# Reading a nanobody's interface with a Piscirickettsia protein

Let's begin with the starting design, a 116-residue nanobody that laid all three of its CDR loops against helices and loops of the target, the UPF0125 protein KU39_2879 from Piscirickettsia.

Target sequence: MNVEVVYGASTDEQELIKLDLENSQTTVLMALEQSGVLVKHQLAADTLECGVWNRQVKLDHLLQEGDRVEIYRALLIDPKEARRLRAAKWQC

Starting design: QLQLVESGGGLVQAGGSMRLSCAASGSIYGLLMGWHRQAPGKQRELVAAISGGSPLYDDSVKGRFTISRDNTKNTVYLQMNSLKVEDTAVYYCARIAGKNPETNYWGQGTQVTVSS

Modelled complex:
Amino acid sequence: MNVEVVYGASTDEQELIKLDLENSQTTVLMALEQSGVLVKHQLAADTLECGVWNRQVKLDHLLQEGDRVEIYRALLIDPKEARRLRAAKWQC
Amino acid sequence: QLQLVESGGGLVQAGGSMRLSCAASGSIYGLLMGWHRQAPGKQRELVAAISGGSPLYDDSVKGRFTISRDNTKNTVYLQMNSLKVEDTAVYYCARIAGKNPETNYWGQGTQVTVSS
Repeated sequence: MNVEVVYGASTDEQELIKLDLENSQTTVLMALEQSGVLVKHQLAADTLECGVWNRQVKLDHLLQEGDRVEIYRALLIDPKEARRLRAAKWQC
Repeated sequence: QLQLVESGGGLVQAGGSMRLSCAASGSIYGLLMGWHRQAPGKQRELVAAISGGSPLYDDSVKGRFTISRDNTKNTVYLQMNSLKVEDTAVYYCARIAGKNPETNYWGQGTQVTVSS
């Protein structure tokens, strides 16, 4: 199965990783892990927002041939911002 | 509340090997896990990180250290070979939440001492 992972490392730089995965039941999490972006950029997958074709998806979402996983910007990278968000009212 | 407990540290001669273990109180599936170390008088530094794919290593330990995990035992390992006196440090297991160490979940640490 051919899928892609896109991560915006900076405003001017995006990483596009092309994957050829053998599993027909490929999840978003599996694609993120096999792409190497999680370890390279120290991204905790469970704190990310991800999309496929402009639609937000969960980590267990099954991918299809030719799908592109887009990593939306994470909210909790800055420690001052993380403290502010933790102090904010919980809203699910 | 994920709790992390390191074990396996101790005294070893230079050139020797040692394996550290990090037992988690819950599932580590899908988490970014890492080993950090803090030498006397220095700041804590990342040694290795692992998710479900290929691990990342600090250049000073590449080819000598191997990080691995067992999701069924919720345990992360660090196999350390060809140990040097410079590897002497307290080794910490972490659940990495980002580049800022204040957001990480830390174990208590295990001492590794490499003697000449």

Every structure and binding outcome here came from computation rather than experiment. Numbering is sequential along each chain, with no antibody scheme.

In the middle of the site, binder Leu32 and Leu56 rested on target Val39, while binder Leu32 and Lys99 met target Gln42. Around them, binder Arg69, Arg95 and Glu102 formed salt bridges to target Glu33, Asp46 and Arg83, respectively. Each design was made from, and compared with, the best binder so far, which I'll call the parent sequence.

## 1. Positions 53 and 99

We start with aspartate in place of Gly53, which grazed target Glu33 and Gln34, and asparagine in place of Lys99, which lay against target Gln42. Predicted affinity sank below the parent's. No reliable pose emerged, though a carboxylate near Glu33 might have been repelled.

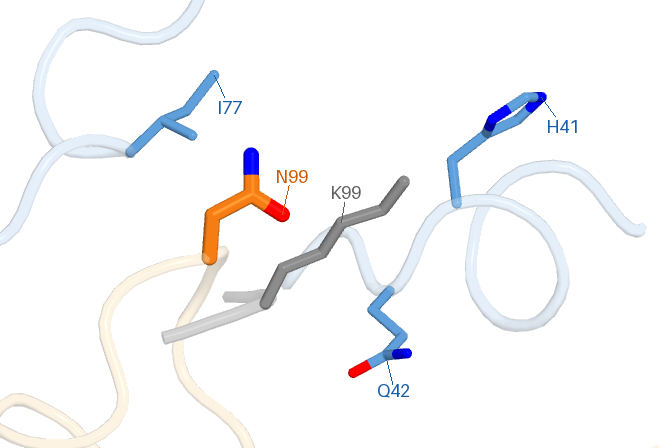
Asparagine in place of Lys99, overlaid on the parent pose, with the old side chain gray, the new orange, and target His41, Gln42 and Ile77 blue. Each close-up shows one of several predicted models, with close polar atoms joined by dashes; the discussion ignores those that don't recur across predictions.

## 2. Positions 32 and 100

Next came tryptophan in place of Leu32, which touched target Val39 and Gln42, and valine in place of Asn100, which touched target Pro79. The binder ended up much weaker in prediction. It could not be placed confidently; perhaps the indole was too bulky for this central spot.

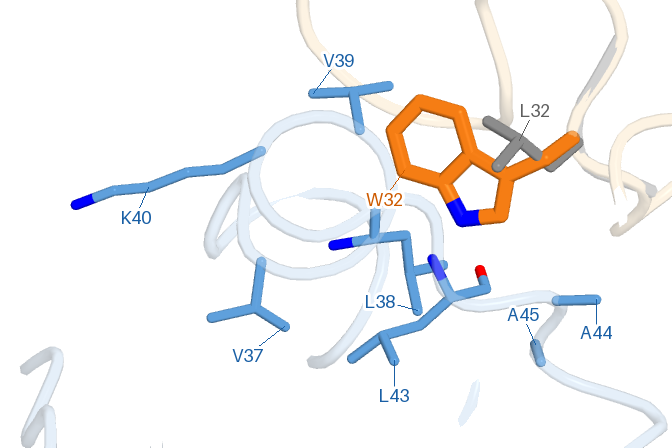
Tryptophan in place of Leu32, overlaid on the parent pose near target Val39 and Leu43.

## 3. Positions 49 and 56

This design put methionine in place of Ala49, which scarcely reached target Val39, and asparagine in place of Leu56, which rested on it. The pair was a predicted improvement and became the parent sequence.

Both new side chains met Val39, and Met49 also reached target Gln42, plausibly filling space that alanine left open. Binder Ser51, Ser54 and Ile96 gained contacts, while binder Leu32 left Val39 and Gly52 lost its hydrogen bond to target Gln34. Neither replacement was tested alone.

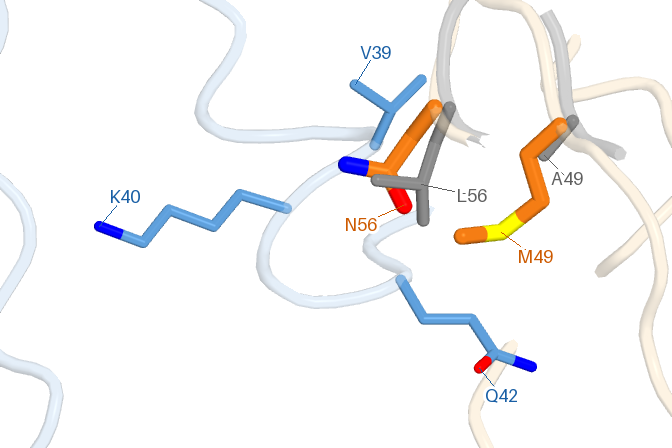
Methionine in place of Ala49 and asparagine in place of Leu56, beside target Val39, Lys40 and Gln42.

## 4. Positions 32 and 99

Now consider isoleucine in place of Leu32, by then against target Gln42, Leu43 and Ala44, with histidine in place of Lys99, still on Gln42. Together they sharply reduced predicted binding, leaving no dependable pose. Earlier branching and a rigid ring may have fitted poorly around Gln42.

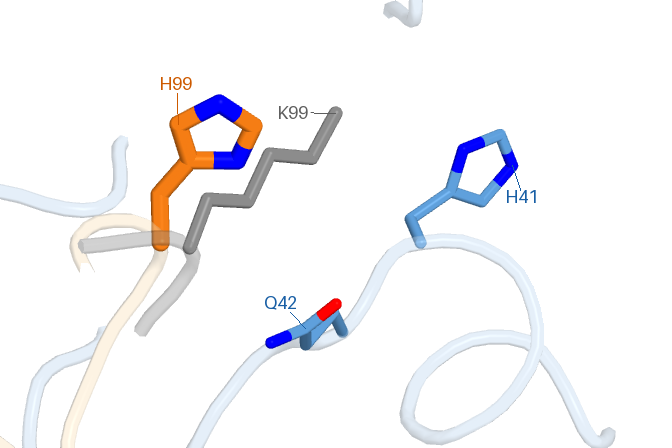
Histidine in place of Lys99, overlaid on the parent pose by target His41 and Gln42.

## 5. Positions 51 and 95

Valine went in place of Ser51, which touched target Leu38, and lysine in place of Arg95, the salt-bridge partner of target Asp46. The change was computed to be strongly affinity-reducing. The pose was uncertain, but valine may have crowded its neighbors, and lysine keeps arginine's charge without its forked hydrogen-bonding geometry.

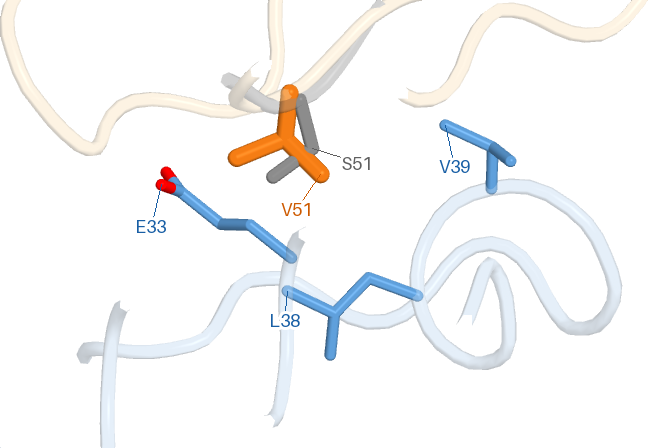
Valine in place of Ser51, overlaid on the parent pose near target Glu33, Leu38 and Val39.

## 6. Positions 49 and 99

Here alanine stood in place of both Met49, which spanned target Val39 and Gln42, and Lys99, which also flanked Gln42. Expected affinity fell far below the parent's. No trustworthy pose resulted, but shortening both side chains presumably stripped packing from Gln42.

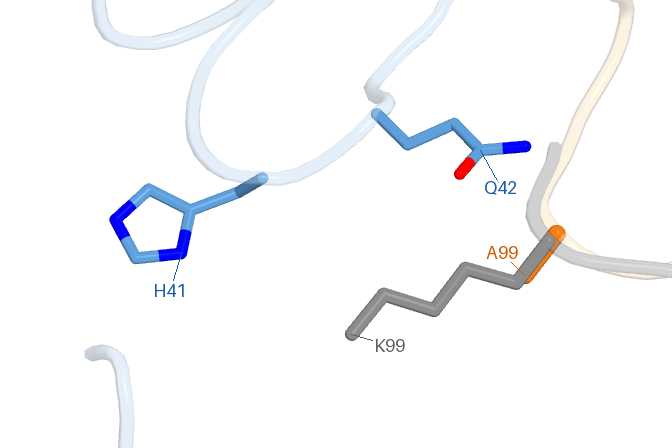
Alanine in place of Lys99, overlaid on the parent pose beside target His41 and Gln42.

## 7. Positions 29 and 30

CDR1 received tryptophan in place of Tyr29, which leaned on target Leu29, and isoleucine in place of Gly30, which skimmed target Leu29, Glu33 and Ala45. The modelled binder came out far weaker, with no settled pose. The loop may have lacked room for the added bulk.

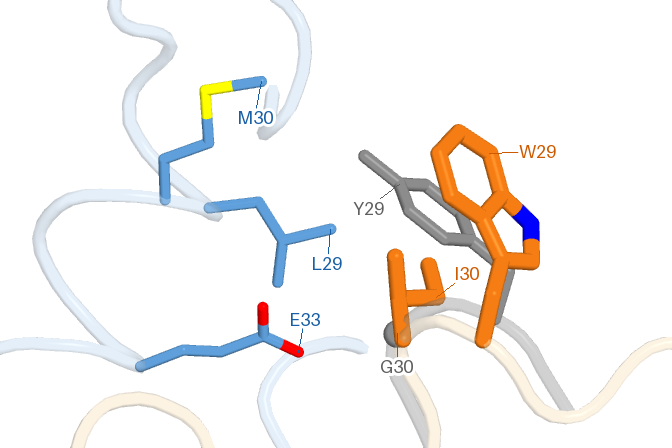
Tryptophan in place of Tyr29 and isoleucine in place of Gly30, overlaid on the parent pose near target Leu29, Met30 and Glu33.

## 8. Position 55

A single replacement followed: alanine in place of Pro55, which only brushed target Val39. It was a predicted improvement and was carried forward.

Alanine hardly touched Val39 either. Elsewhere, binder Ser51 and Tyr105 gained hydrogen bonds to target Glu33 and Arg86, respectively, and binder Thr103 met target Asp78. Removing proline's backbone constraint may have let the nanobody settle differently.

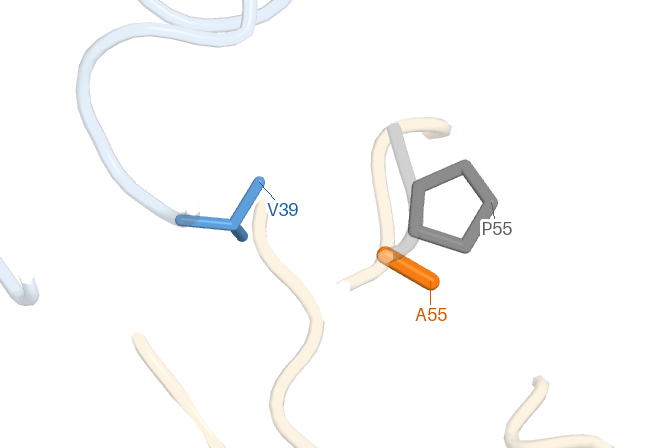
Alanine in place of Pro55, next to target Val39.

## 9. Positions 49 and 97

This design paired alanine in place of Met49, on target Val39 and Gln42, with valine in place of Ala97, loosely near target Ala44, Thr47 and Ile77. That reduced predicted binding.

Val97 made little contact, and Ala49 lost Gln42. Binder Ile96 and Gly98 lost it too, and new contacts from binder Leu32 and Leu46 apparently failed to compensate.

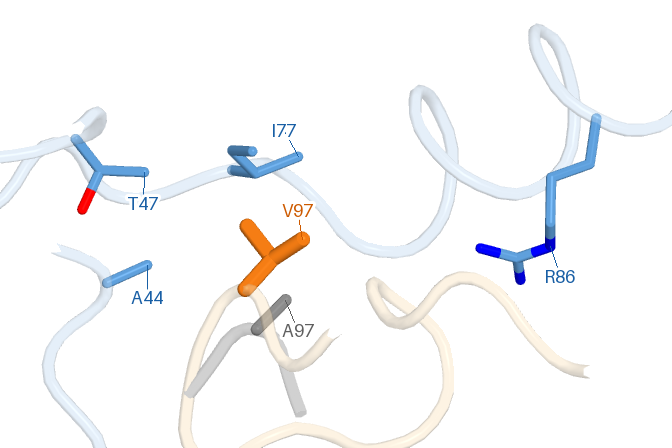
Valine in place of Ala97, with target Ala44, Thr47, Ile77 and Arg86.

## 10. Position 103

What about aspartate in place of Thr103, which sat against target Ile77 and Asp78? It was computed to be roughly affinity-neutral, so the parent stayed. Asp103 formed a salt bridge with target Arg86 as binder Tyr105 lost hold of that residue, probably an even trade.

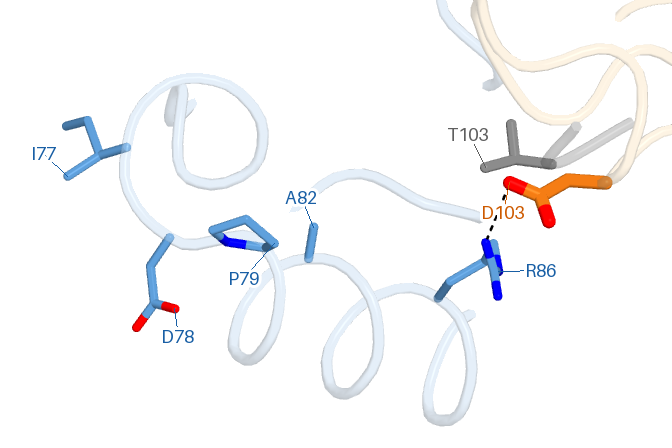
Aspartate in place of Thr103, near target Ile77, Asp78 and Arg86.

## 11. Position 52

Then came asparagine in place of Gly52, whose backbone hydrogen-bonded to target Glu33. Predicted affinity dropped far below the parent's. No convincing pose remained; this turn may need glycine's small size or unusual backbone angles.

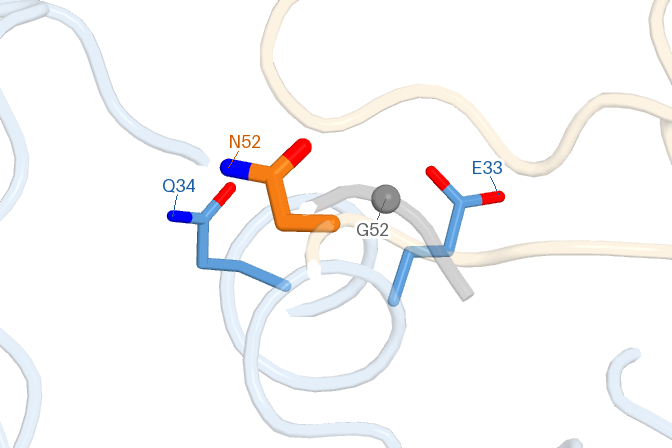
Asparagine in place of Gly52, by target Glu33 and Gln34.

## 12. Positions 29 and 56

Take proline in place of Tyr29, on target Leu29, and aspartate in place of Asn56, on target Val39. The binder ended up much weaker by computation.

Asp56 kept Val39, but Pro29 had no stable contact, and binder Ser51 and Tyr105 lost their hydrogen bonds. Losing the aromatic ring or putting charge against valine could each have contributed.

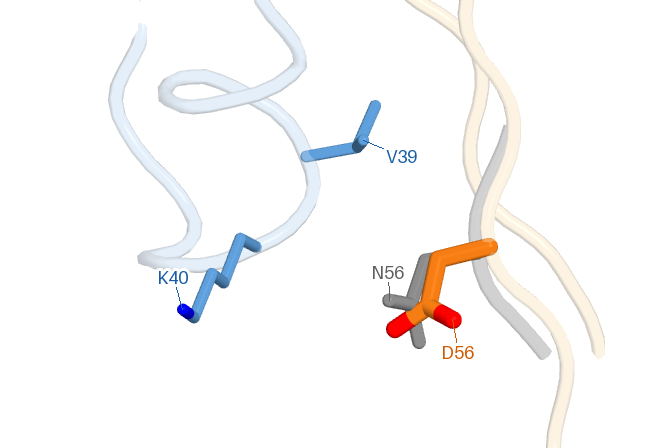
Aspartate in place of Asn56, beside target Val39 and Lys40.

## 13. Position 103

Serine was tried in place of Thr103, the neighbor of target Ile77 and Asp78. The prediction was a wash, and the parent was retained. Serine merely grazed Ile77, suggesting that threonine's methyl group contributed little.

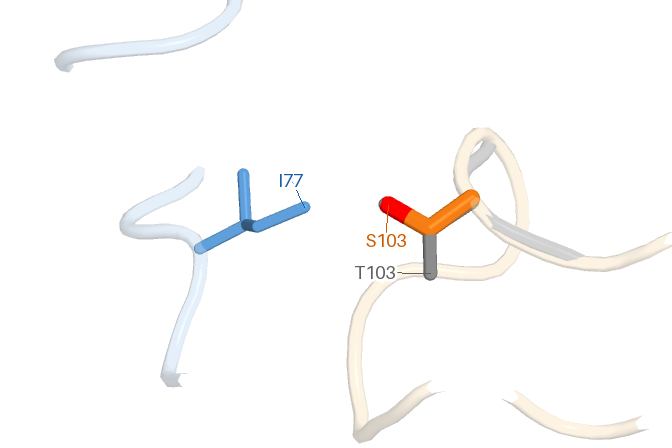
Serine in place of Thr103 near target Ile77, with the parent overlaid on the new pose.

## 14. Positions 49 and 103

Alanine in place of Met49, on target Val39 and Gln42, now accompanied glutamate in place of Thr103, on target Ile77 and Asp78. The combination lowered modelled binding.

Glu103 found no lasting partner. Ala49 kept Val39, but binder positions 49, 96 and 98 all lost Gln42, a plausible cost.

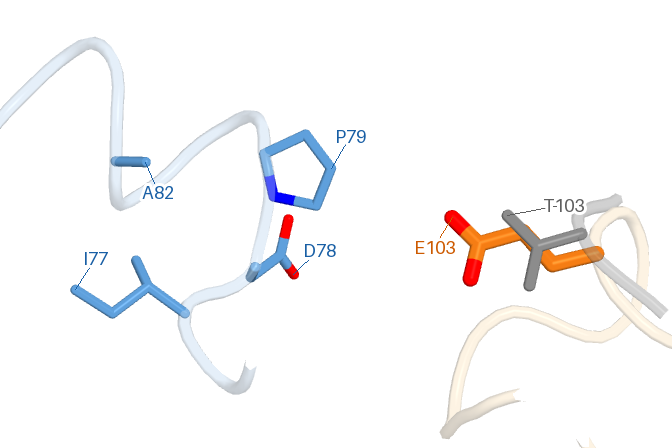
Glutamate in place of Thr103, with target Ile77, Asp78 and Pro79.

## 15. Positions 49 and 102

Alanine again stood in place of Met49, the partner of target Val39 and Gln42, with aspartate in place of Glu102, which by then only skirted target Pro79. This was predicted to be affinity-reducing.

Asp102 held no steady contact, and the same Gln42 contacts vanished. That recurring pattern implicated methionine's removal, although it never came alone.

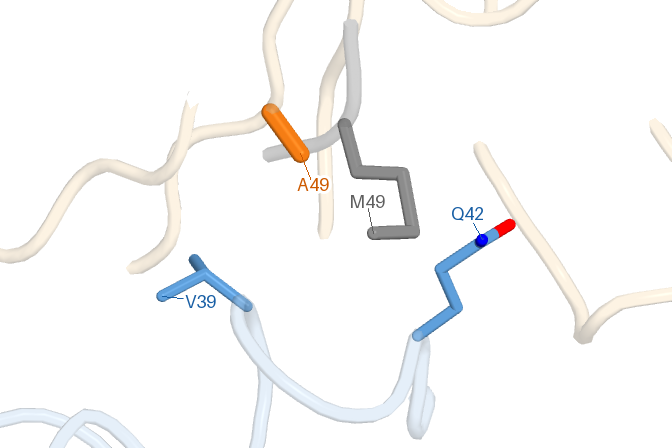
Alanine in place of Met49, facing target Val39 and Gln42.

## 16. Positions 54 and 56

Tyrosine went in place of both Ser54, hydrogen-bonded to the backbone of target Glu33, and Asn56, on target Val39. Computed affinity sank well beneath the parent's, a large loss.

Tyr54 spread over target Glu33 through Gly36 and Val39, hydrogen-bonding to the Gln34 backbone. Yet Tyr56 scarcely met Val39, and binder Met49 lost it. The rings may have won edge contacts at the expense of central packing.

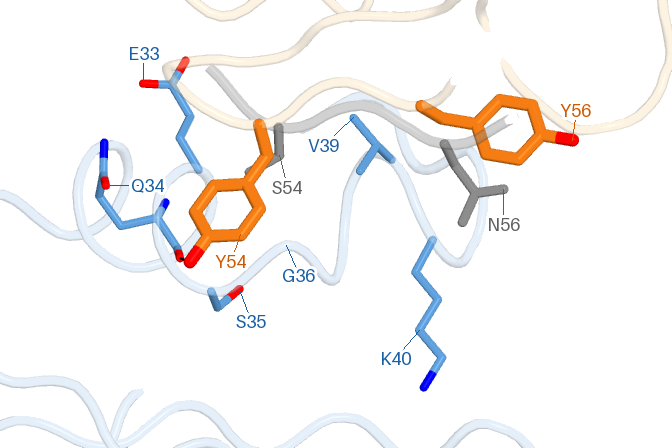
Tyrosines in place of Ser54 and Asn56, along target Glu33 through Gly36, Val39 and Lys40.

## 17. Positions 54 and 97

This design had arginine in place of Ser54, bonded to target Glu33's backbone, and glutamine in place of Ala97, lightly touching target Ala44, Thr47 and Ile77. It ended up a stronger predicted binder and was kept.

Arg54 hydrogen-bonded to target Gln34's backbone and lay against Gly36, while Gln97 stayed peripheral. Binder Thr103 gained target Pro79, though binder Ser51 and Tyr105 lost their hydrogen bonds. Arginine's flexible reach may have suited the exposed backbone, but the two replacements weren't separated.

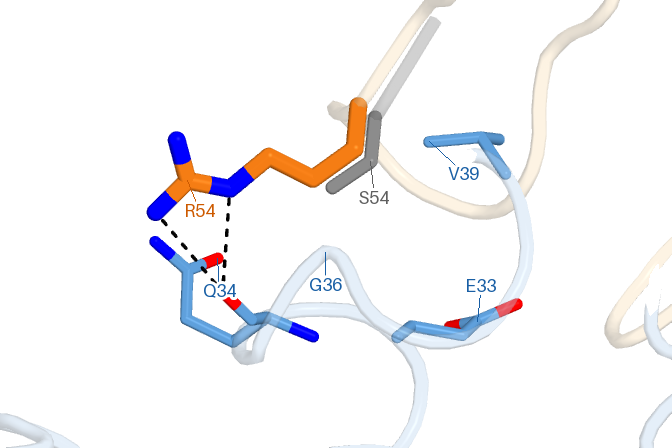
Arginine in place of Ser54, near target Glu33, Gln34 and Gly36.

## What this target wants

Design 17 was the best overall, predicted to bind far better than the start. It carried Met49, Arg54, Ala55, Asn56 and Gln97.

Final design: QLQLVESGGGLVQAGGSMRLSCAASGSIYGLLMGWHRQAPGKQRELVAMISGGRANYDDSVKGRFTISRDNTKNTVYLQMNSLKVEDTAVYYCARIQGKNPETNYWGQGTQVTVSS

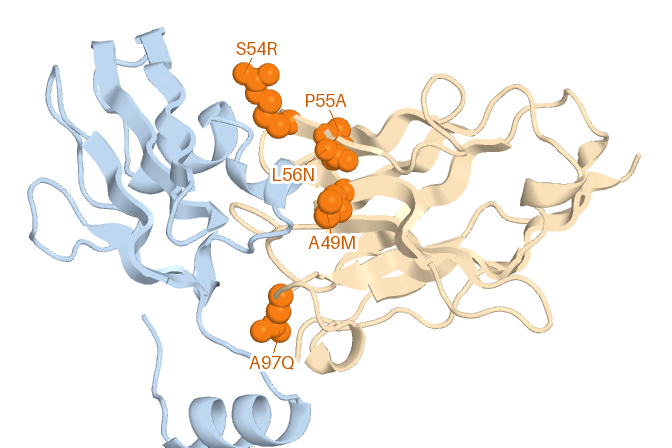
The final complex, with the target pale blue, the binder pale orange, and side chains differing from the start as orange spheres.

So what should you take away? The predictions favor surrounding target Gln42 with the aliphatic portions of binder Leu32, Met49, Ile96 and Lys99, plus a backbone hydrogen bond from Gly98. Target Val39 is best covered by that long methionine and a modest, neutral residue at binder position 56.

Around this center, they favor binder Tyr29 on target Leu29 and binder Arg95 opposite target Asp46. CDR2 does best with serine at 51, glycine at 52, alanine rather than proline at 55, and possibly a long hydrogen-bond donor at 54. Binder position 103 accepts several small polar residues.

They argue against shortening Met49 or Lys99 and against adding bulk at binder positions 30, 32, 52 or 56, though only the warning about 52 rests on a single replacement.